Student: How does a small protein grip a surface where greasy and aromatic side chains lie among charged ones?

Tutor: It has to cover the nonpolar parts while leaving the polar groups with partners or access to water. That is the problem posed by this site on an Mce-associated membrane protein from Pseudonocardia, whose sequence here may be a single domain.

Student: The target sequence is: MTTALLRSALLVALLCAASCSTATAPPEPTTTPPTSDPAAEALAAYERFWTVTDSALAAPGSRDWLPDLRGVATGPALDSLVTDVENYASLPAHTEGQVTRDPAVQQVLGTRVQIVDCVDLGDSRLVSDTTGAVLDDLTNRVPRYRFRAEVVSTNSQWLVERAVPALDEPC

The starting design, an 82-residue minibinder, is: MSPRERIERRLEELMRELGLSPEVREELKRRFLSSMAHVFILAPDGEAYVFMKSSGRVRKLDSSRAAERDPGDPSFVLARRR

The predicted pose of the binder on its target:
């Protein structure tokens, strides 16, 4: 007999009163609207770019990444990223581990924003799909360095146009 | 010499050892400088050379079969073995 569903109905009927109280605290007005702040738009686009890029390089052969890459990059950055994903898939190899970043807006030039970042490779590593071996030189690499990027607005879409490592600039 | 200058010199040495033309070397250097990945891949003669950007070390993948690419693609150069 599976008819024991009605015993839980003894809940106190004060459910709706608490819900109404929470509507008086909308998000703080300290949040800047995204459409009026090119610096904030560019930082968000830069973060989306790395989210997609890191996902692609972690599993380069898992699918066709081109549509995702076009959603976050353009110009030289897109061309380079497509090549890198194809190269990793051809080895075959993938990235494991996490990279951390500290990006900041350096300059806003209308529809172009320049970003300076400090990347820390952390435990990030290139791993062979065939052998499971680490292909990086973890002992001799430069573990933390400047990264410079240019984010542009085209057709109301913010995309990374250039992202260049500065390996001789530790941070 | 800075780490970047040392690494770029190692790449140039590799490309010259592989017999790549000046035009191909210039294009590959341009792509190397704009690449975001930890490694840069050259595939002359259908064999892959993994150049590790963080150290300037090179690993040849003896059993690797890099996907054959359009011979006109400057990212991968298929050079004939002699």
């Amino acid at each position: 007999m599976t008819t024991a569903l009605l015993r839980s109905a003894l809940l106190v009927a004060l459910l709706c009163a608490a819900s109404c109280s929470t509507a008086t605290a909308p998000p703080e007005p300290t949040t800047t609207p995204p459409t009026s702040d090119p610096a904030a738009e560019a930082l968000a686009a830069y973060e989306r770019f790395w989210t997609v890029t890191d996902s692609a390089l972690a599993a380069p052969g898992s699918r066709d990444w081109l549509p995702d890459l076009r959603g976050v990059a353009t110009g030289p950055a897109l061309d380079s990223l497509v090549t890198d994903v194809e190269n990793y898939a051809s080895l075959p190899a993938h990235t494991e581990g996490q990279v951390t970043r500290d990006p900041a807006v350096q300059q806003v030039l209308g529809t172009r924003v320049q970003i300076v970042d400090c990347v820390d490779l952390g435990d990030s590593r290139l791993v062979s799909d065939t052998t499971g071996a680490v292909l990086d030189d973890l002992t001799n690499r430069v573990p933390r360095y400047r990264f410079r990027a240019e984010v542009v607005s085209t057709n109301s879409q913010w995309l990374v146009e250039r992202a260049v490592p500065a390996l001789d600039e530790p941070c | 010499m800075s780490p970047r200058e040392r690494i770029e010199r190692r790449l140039e040495e590799l490309m010259r050892e592989l017999g790549l033309s000046p035009e191909v070397r210039e294009e590959l250097k341009r792509r190397f400088l704009s690449s975001m990945a930890h490694v840069f891949i050259l595939a002359p003669d259908g064999e892959a050379y993994v150049f590790m950007k963080s150290s300037g070390r090179v690993r040849k993948l003896d059993s690797s079969r890099a996907a054959e690419r359009d011979p006109g693609d400057p990212s991968f150069v298929l050079a004939r073995r002699r």

How are its mutants judged?

Tutor: Each is compared with the working design, the best so far. All structures and binding changes come from a model's predictions of the interface, and none is measured.

Student: What does Ser2→Gln do, at the binder's N-terminus?

Tutor: Predicted binding is essentially unchanged. Either side chain only grazes the target's Asp168, so the extra length finds no new partner. Ser2 stays.

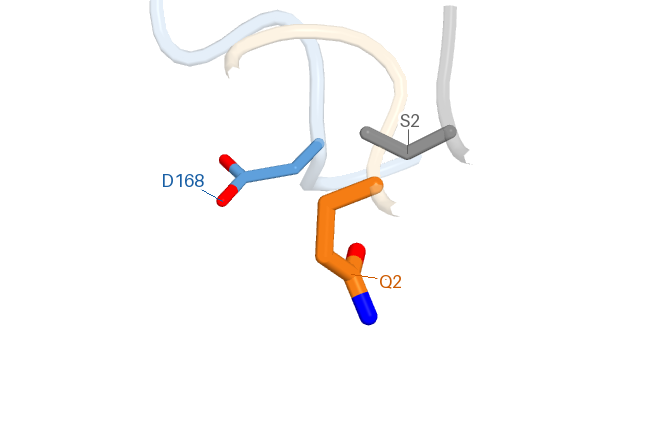
Ser2→Gln near the target's Asp168, with the old side chain gray, the new one orange and target residues blue. Throughout, dashed lines are the polar contacts of just the one model drawn; the description keeps to bonds found in a majority of the models.

Student: And Ser34→Glu, in the binder's second helix?

Tutor: That is predicted to strengthen binding. Glutamate keeps the backbone hydrogen bond to the target's Ser80 and adds a salt bridge to its Arg162. The longer, negative side chain reaches a positive charge that serine leaves unused, which probably explains the gain. Glu34 enters the working design.

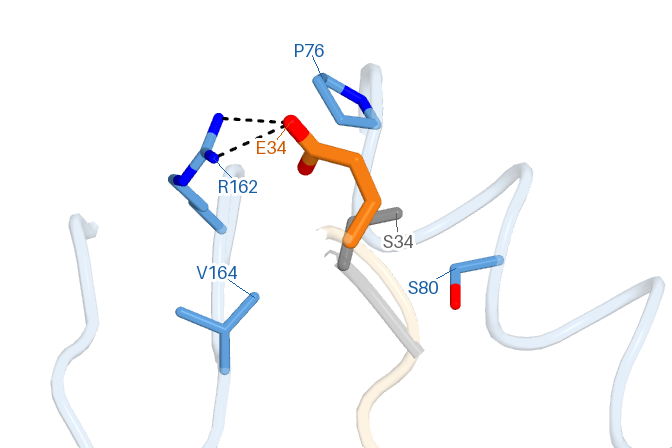
Ser34→Glu with the target's Pro76, Ser80, Arg162 and Val164.

Student: What about Leu78→Gln, in a loop near the binder's C-terminus?

Tutor: The mutant is about as likely to bind, by the model. Neither residue makes lasting contact with the target, so the interface seems indifferent to this change in polarity. Leucine remains.

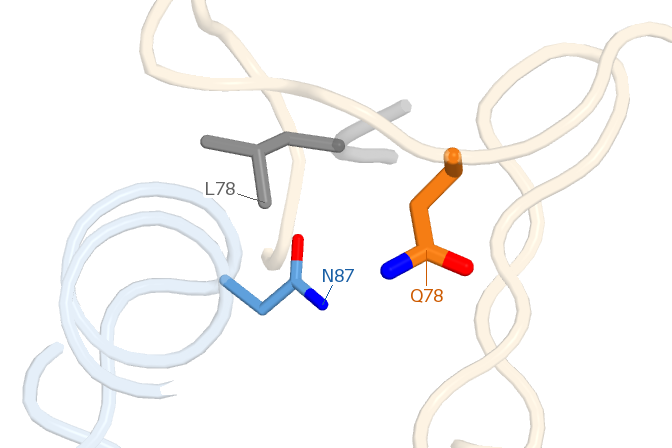
Leu78→Gln near the target's Asn87, with the old binder laid onto the new pose.

Student: How does Ile41→Glu fare, in the first strand?

Tutor: It is far less likely to bind, by the model. Isoleucine rests against the target's Asn87, Tyr88 and Leu91, whereas the mutant has no reliable placement. A charge is plausibly costly on this largely nonpolar patch, where it would have to shed water. Ile41 stays.

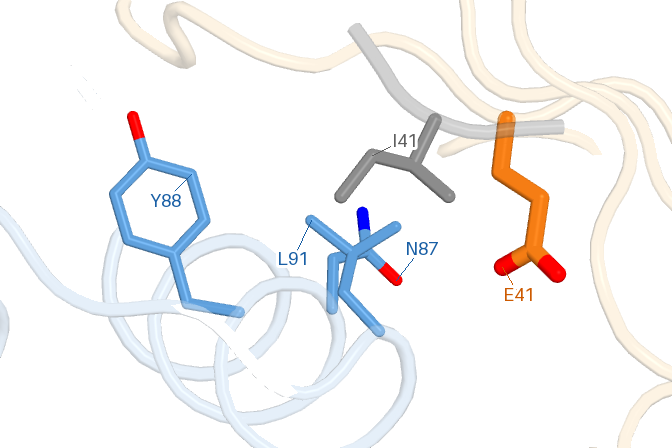
Ile41→Glu with the target's Asn87, Tyr88 and Leu91.

Student: What follows from the loop mutation Ser64→Ile?

Tutor: Weaker binding is predicted. Serine brushes the target's Ser90 and Leu91, but isoleucine makes no steady contact. Some contacts form elsewhere, while the binder's Glu34 and Ser35 lose hydrogen bonds to the target's Ser80 and Asp84. The cost may therefore be indirect, and serine is kept.

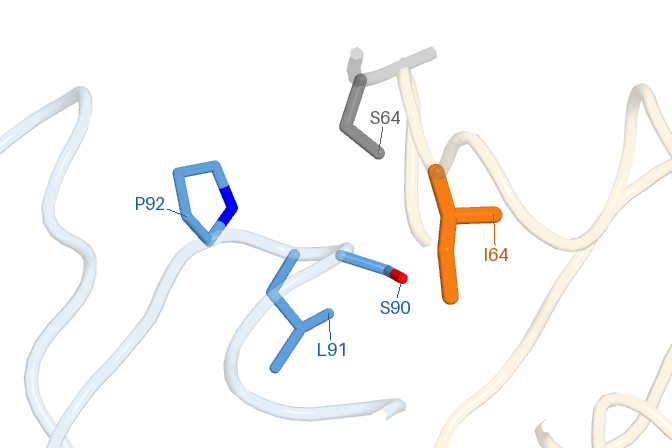
Ser64→Ile with the target's Ser90, Leu91 and Pro92.

Student: And Ile7→Leu, in the first helix?

Tutor: This too is predicted to weaken binding. Leucine actually nestles against the target's Leu167, which isoleucine only skims, but the binder's His38 loses its hydrogen bond to the target's Asp136. That distant loss may outweigh the closer local fit. Ile7 remains.

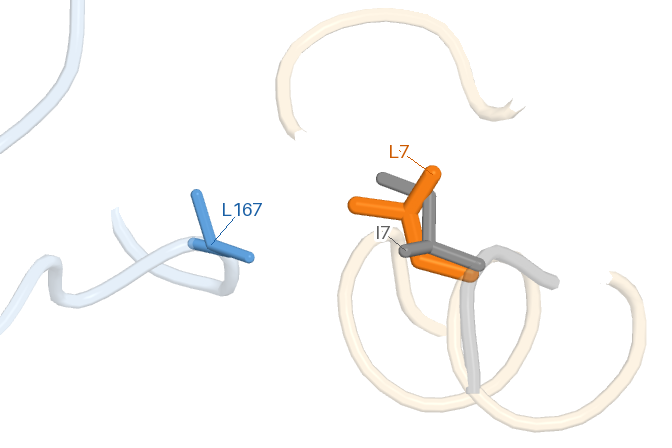
Ile7→Leu beside the target's Leu167.

Student: What does Leu61→Val do, in the third strand?

Tutor: It makes the design more likely to bind, by the model. Both residues lie against the target's Leu135, so that contact doesn't explain the gain. Elsewhere, the binder's Ser2 and Arg4 gain hydrogen bonds to the target's Asp168 and Ile7 settles onto Leu167, though some other contacts go. Valine, smaller and well suited to strands, may let the binder seat differently. Val61 is carried forward.

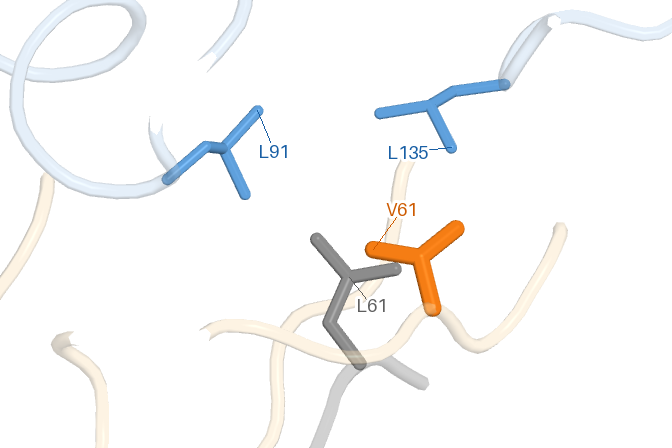
Leu61→Val with the target's Leu91 and Leu135.

Student: What about Ala66→Phe, in a loop?

Tutor: Binding is predicted to weaken. Alanine has no steady contact, while the ring reaches the target's Asn87 and Ser90. However, the binder shifts, and its Ser2, Arg4 and Ile7 lose their hold on the target's Asp168 and Leu167. The added bulk seems to gain one contact area at another's expense, so alanine stays.

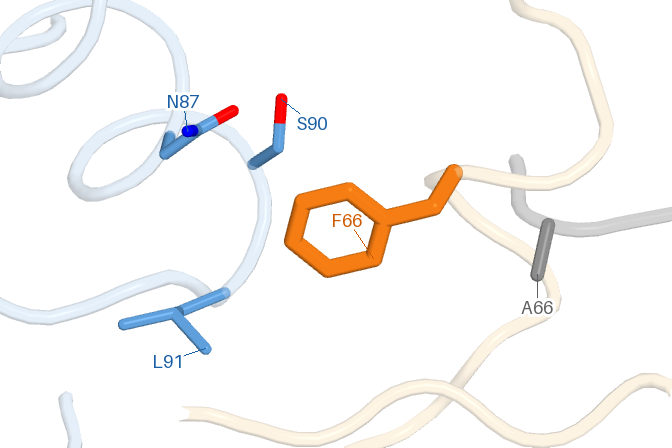
Ala66→Phe with the target's Asn87, Ser90 and Leu91, the old binder laid onto the new pose.

Student: And Arg59→Lys, in the third strand?

Tutor: Predicted binding holds about level. Arginine forms a salt bridge with the target's Asp137 and a hydrogen bond to the Asp136 backbone. Lysine lacks the bridge but bonds to the backbones of both Val134 and Asp136, and touches Leu135. Either positive donor appears to suit this acidic loop. Arg59 is retained.

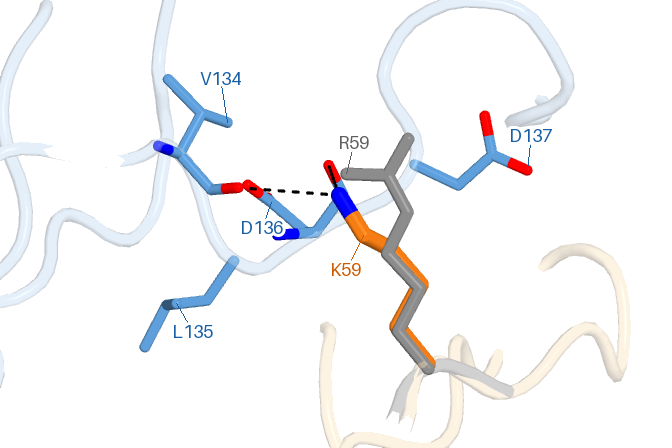
Arg59→Lys with the target's Val134, Leu135, Asp136 and Asp137.

Student: Back in the first strand, what does Ile41→Tyr do?

Tutor: It is predicted to weaken binding greatly. Tyrosine keeps none of isoleucine's steady contacts with the target's Asn87, Tyr88 and Leu91, and the binder's N-terminal contacts go too. Taken with the glutamate result, this suggests the patch needs a side chain both nonpolar and compact. Isoleucine stays.

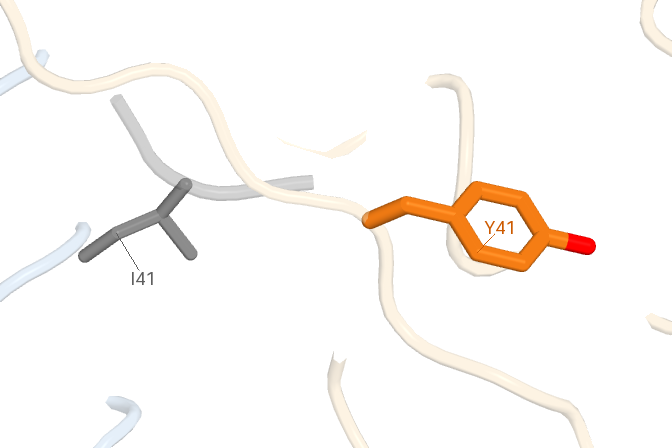
Ile41→Tyr, with the old binder laid onto the new pose and no target residue near enough to draw.

Student: What about His38→Pro, just before that strand?

Tutor: By the model, this mutant is much less likely to bind. Histidine leans on the target's Leu121 and hydrogen-bonds to Asp136, while the proline mutant cannot be placed with confidence. Proline has no hydrogen-bond donor and constrains the backbone, and either could matter. His38 remains.

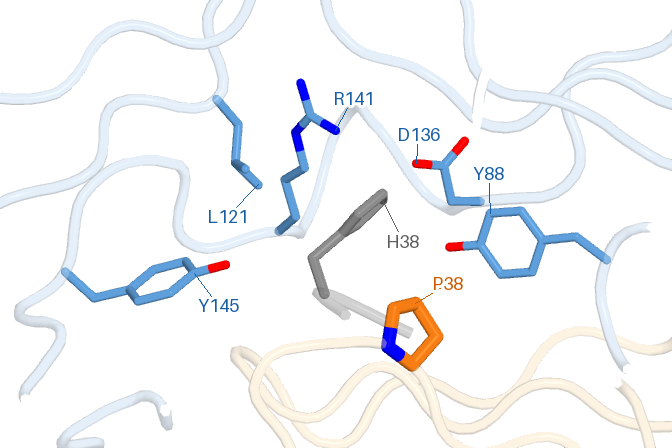
His38→Pro with the target's Tyr88, Leu121, Asp136, Arg141 and Tyr145, the mutant laid onto the earlier pose.

Student: How does the loop mutation Arg65→Tyr fare?

Tutor: A large drop in binding is predicted. Arginine hydrogen-bonds to the backbone of the target's Ala89 and lies against Ser90, and tyrosine keeps only the latter contact. The binder's N-terminal contacts with the target's Leu167 and Asp168 also disappear, so the ring may disturb the wider fit. Arginine is kept.

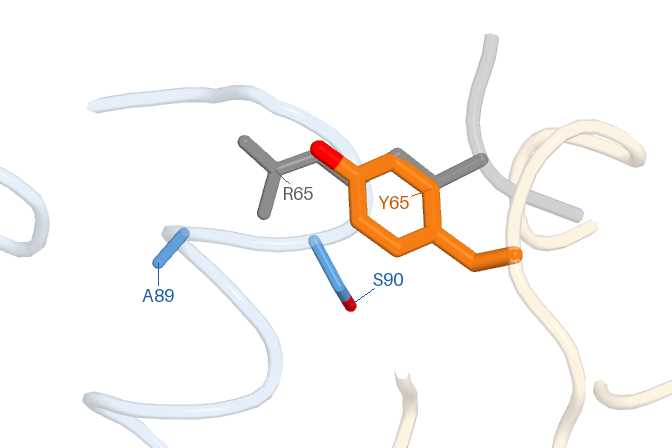
Arg65→Tyr with the target's Ala89 and Ser90.

Student: And Lys53→Trp, in the loop after the second strand?

Tutor: That is far less likely to bind, by the model. Lysine only brushes the target's Pro165 and Leu167, and with tryptophan no dependable pose emerges. Such light contacts don't explain the loss, though there may be too little room for a rigid double ring. Lys53 stays.

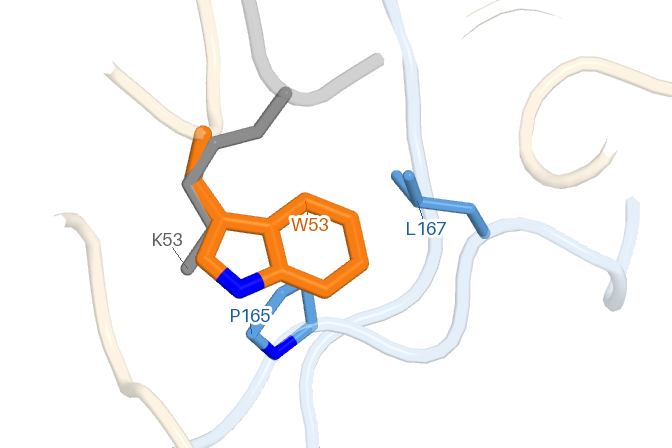
Lys53→Trp with the target's Pro165 and Leu167.

Student: What does Ser54→Asn do, next door?

Tutor: It is predicted to weaken binding. Serine hydrogen-bonds to the backbone of the target's Val142 and tucks against Val142 and Tyr145. Asparagine makes only a backbone-to-backbone bond with Val142, and the binder's Arg59 loses its contacts with the target's Asp136. The small hydroxyl side chain seems the closer fit, and it remains.

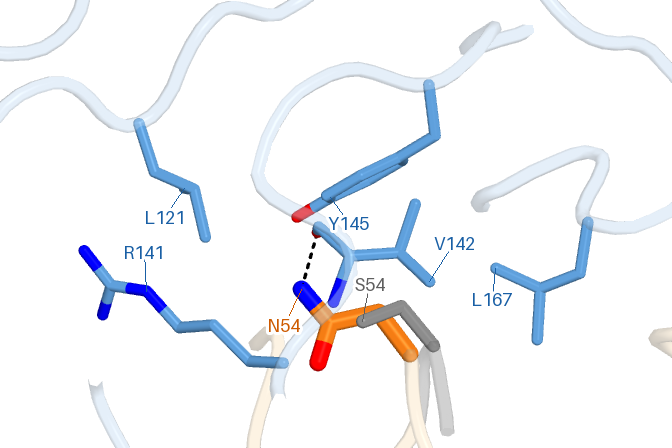
Ser54→Asn with the target's Leu121, Arg141, Val142, Tyr145 and Leu167.

Student: What about Arg57→Glu, a charge reversal in the third strand?

Tutor: The model finds binding about equally likely. Arginine lies against the target's Asn140, whereas glutamate sits near the like-charged Asp137. Meanwhile the binder's Ser35 gains hydrogen bonds to the target's Ser80 and Asp84, perhaps offsetting any repulsion. Arg57 stays.

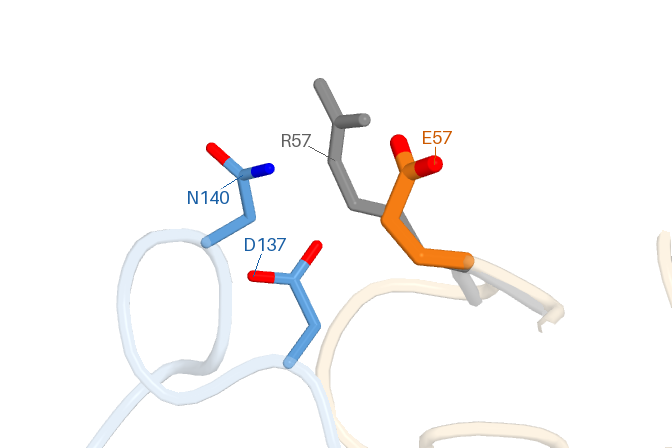
Arg57→Glu with the target's Asp137 and Asn140.

Student: And Met52→Gln, in the second strand?

Tutor: Stronger binding is predicted. Methionine rests on the target's Asp136 and Arg141. Glutamine keeps the Arg141 contact and hydrogen-bonds to the Asp137 backbone, so an amide of similar length appears to suit this polar loop better. The binder's Ser35 also bonds to the target's Asp84. Gln52 joins the working design.

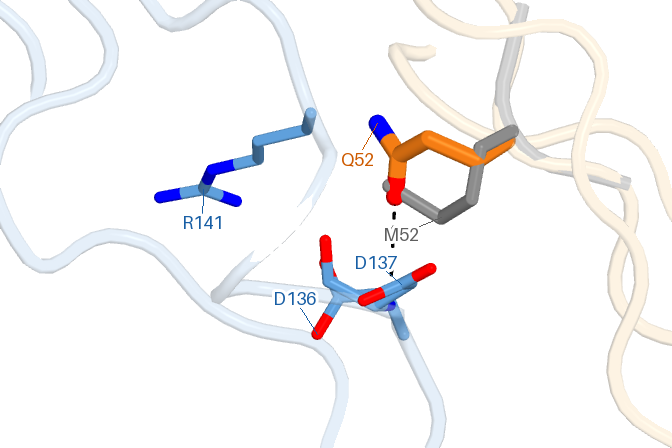
Met52→Gln with the target's Asp136, Asp137 and Arg141.

Student: What happens with Arg65→Pro?

Tutor: Predicted binding hardly moves. Proline gives up arginine's hydrogen bond to the target's Ala89 and its contacts with Ser90 and Pro92. Those appear dispensable, so tyrosine's penalty here more likely comes from accommodating its ring than from losing arginine. The working design keeps Arg65.

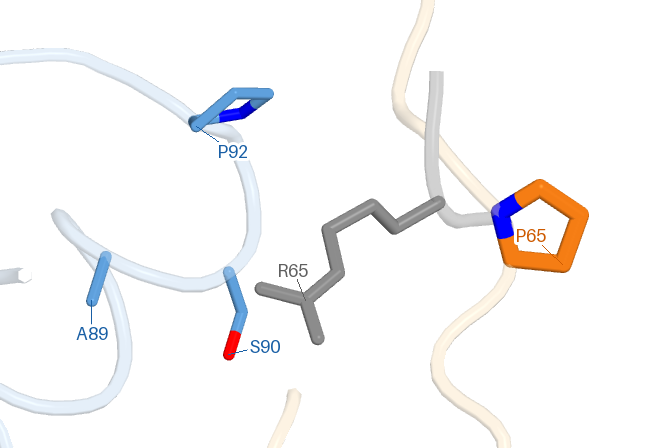
Arg65→Pro with the target's Ala89, Ser90 and Pro92.

Student: And Ala37→Val, in the loop before the first strand?

Tutor: The mutant is less likely to bind, by the model. Alanine lightly touches the target's Asp84 and Tyr88, and valine makes no steady contact. Its binder neighbors rearrange: despite some new contacts, Ser35, Met36 and His38 lose the target's Asp84, Ala77 and Leu121, respectively. Branching may distort this loop, so alanine stays.

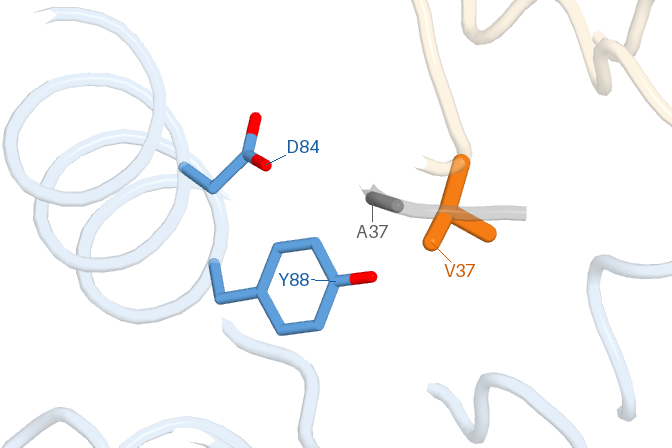
Ala37→Val with the target's Asp84 and Tyr88.

Student: Which design comes out best overall?

Tutor: The one combining Ser34→Glu, Leu61→Val and Met52→Gln. By the model, it is far more likely to bind than the starting design, and its interface is confidently predicted.

Its sequence is: MSPRERIERRLEELMRELGLSPEVREELKRRFLESMAHVFILAPDGEAYVFQKSSGRVRKVDSSRAAERDPGDPSFVLARRR

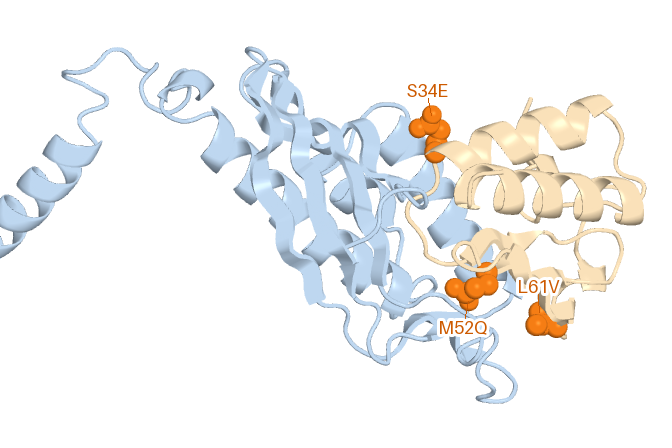
The final complex, with the target pale blue, the binder pale orange and the side chains that differ from the start as orange spheres.

Student: So what does this target want from a binder?

Tutor: The predictions favor compact nonpolar side chains on its greasy patches: the binder's Ile41 against the target's Tyr88 and Leu91, and Val61 against Leu135. The binder's Met36 also lies among the target's Phe49, Trp50, Leu81 and Phe147, though no mutant tests it.

Around these, they favor matched polar partners. The binder's Glu34 pairs with the target's Arg162, while His38, Gln52 and a positive residue at 59 engage the acidic loop bearing Asp136 and Asp137. Small residues suit binder positions 37, 54, 64 and 66.

They disfavor charge or a large ring at binder position 41, proline at 38, and the aromatics tried at 53, 65 and 66. A new local contact is not enough, since the predictions can penalize a mutant that gains one while loosening the interface elsewhere.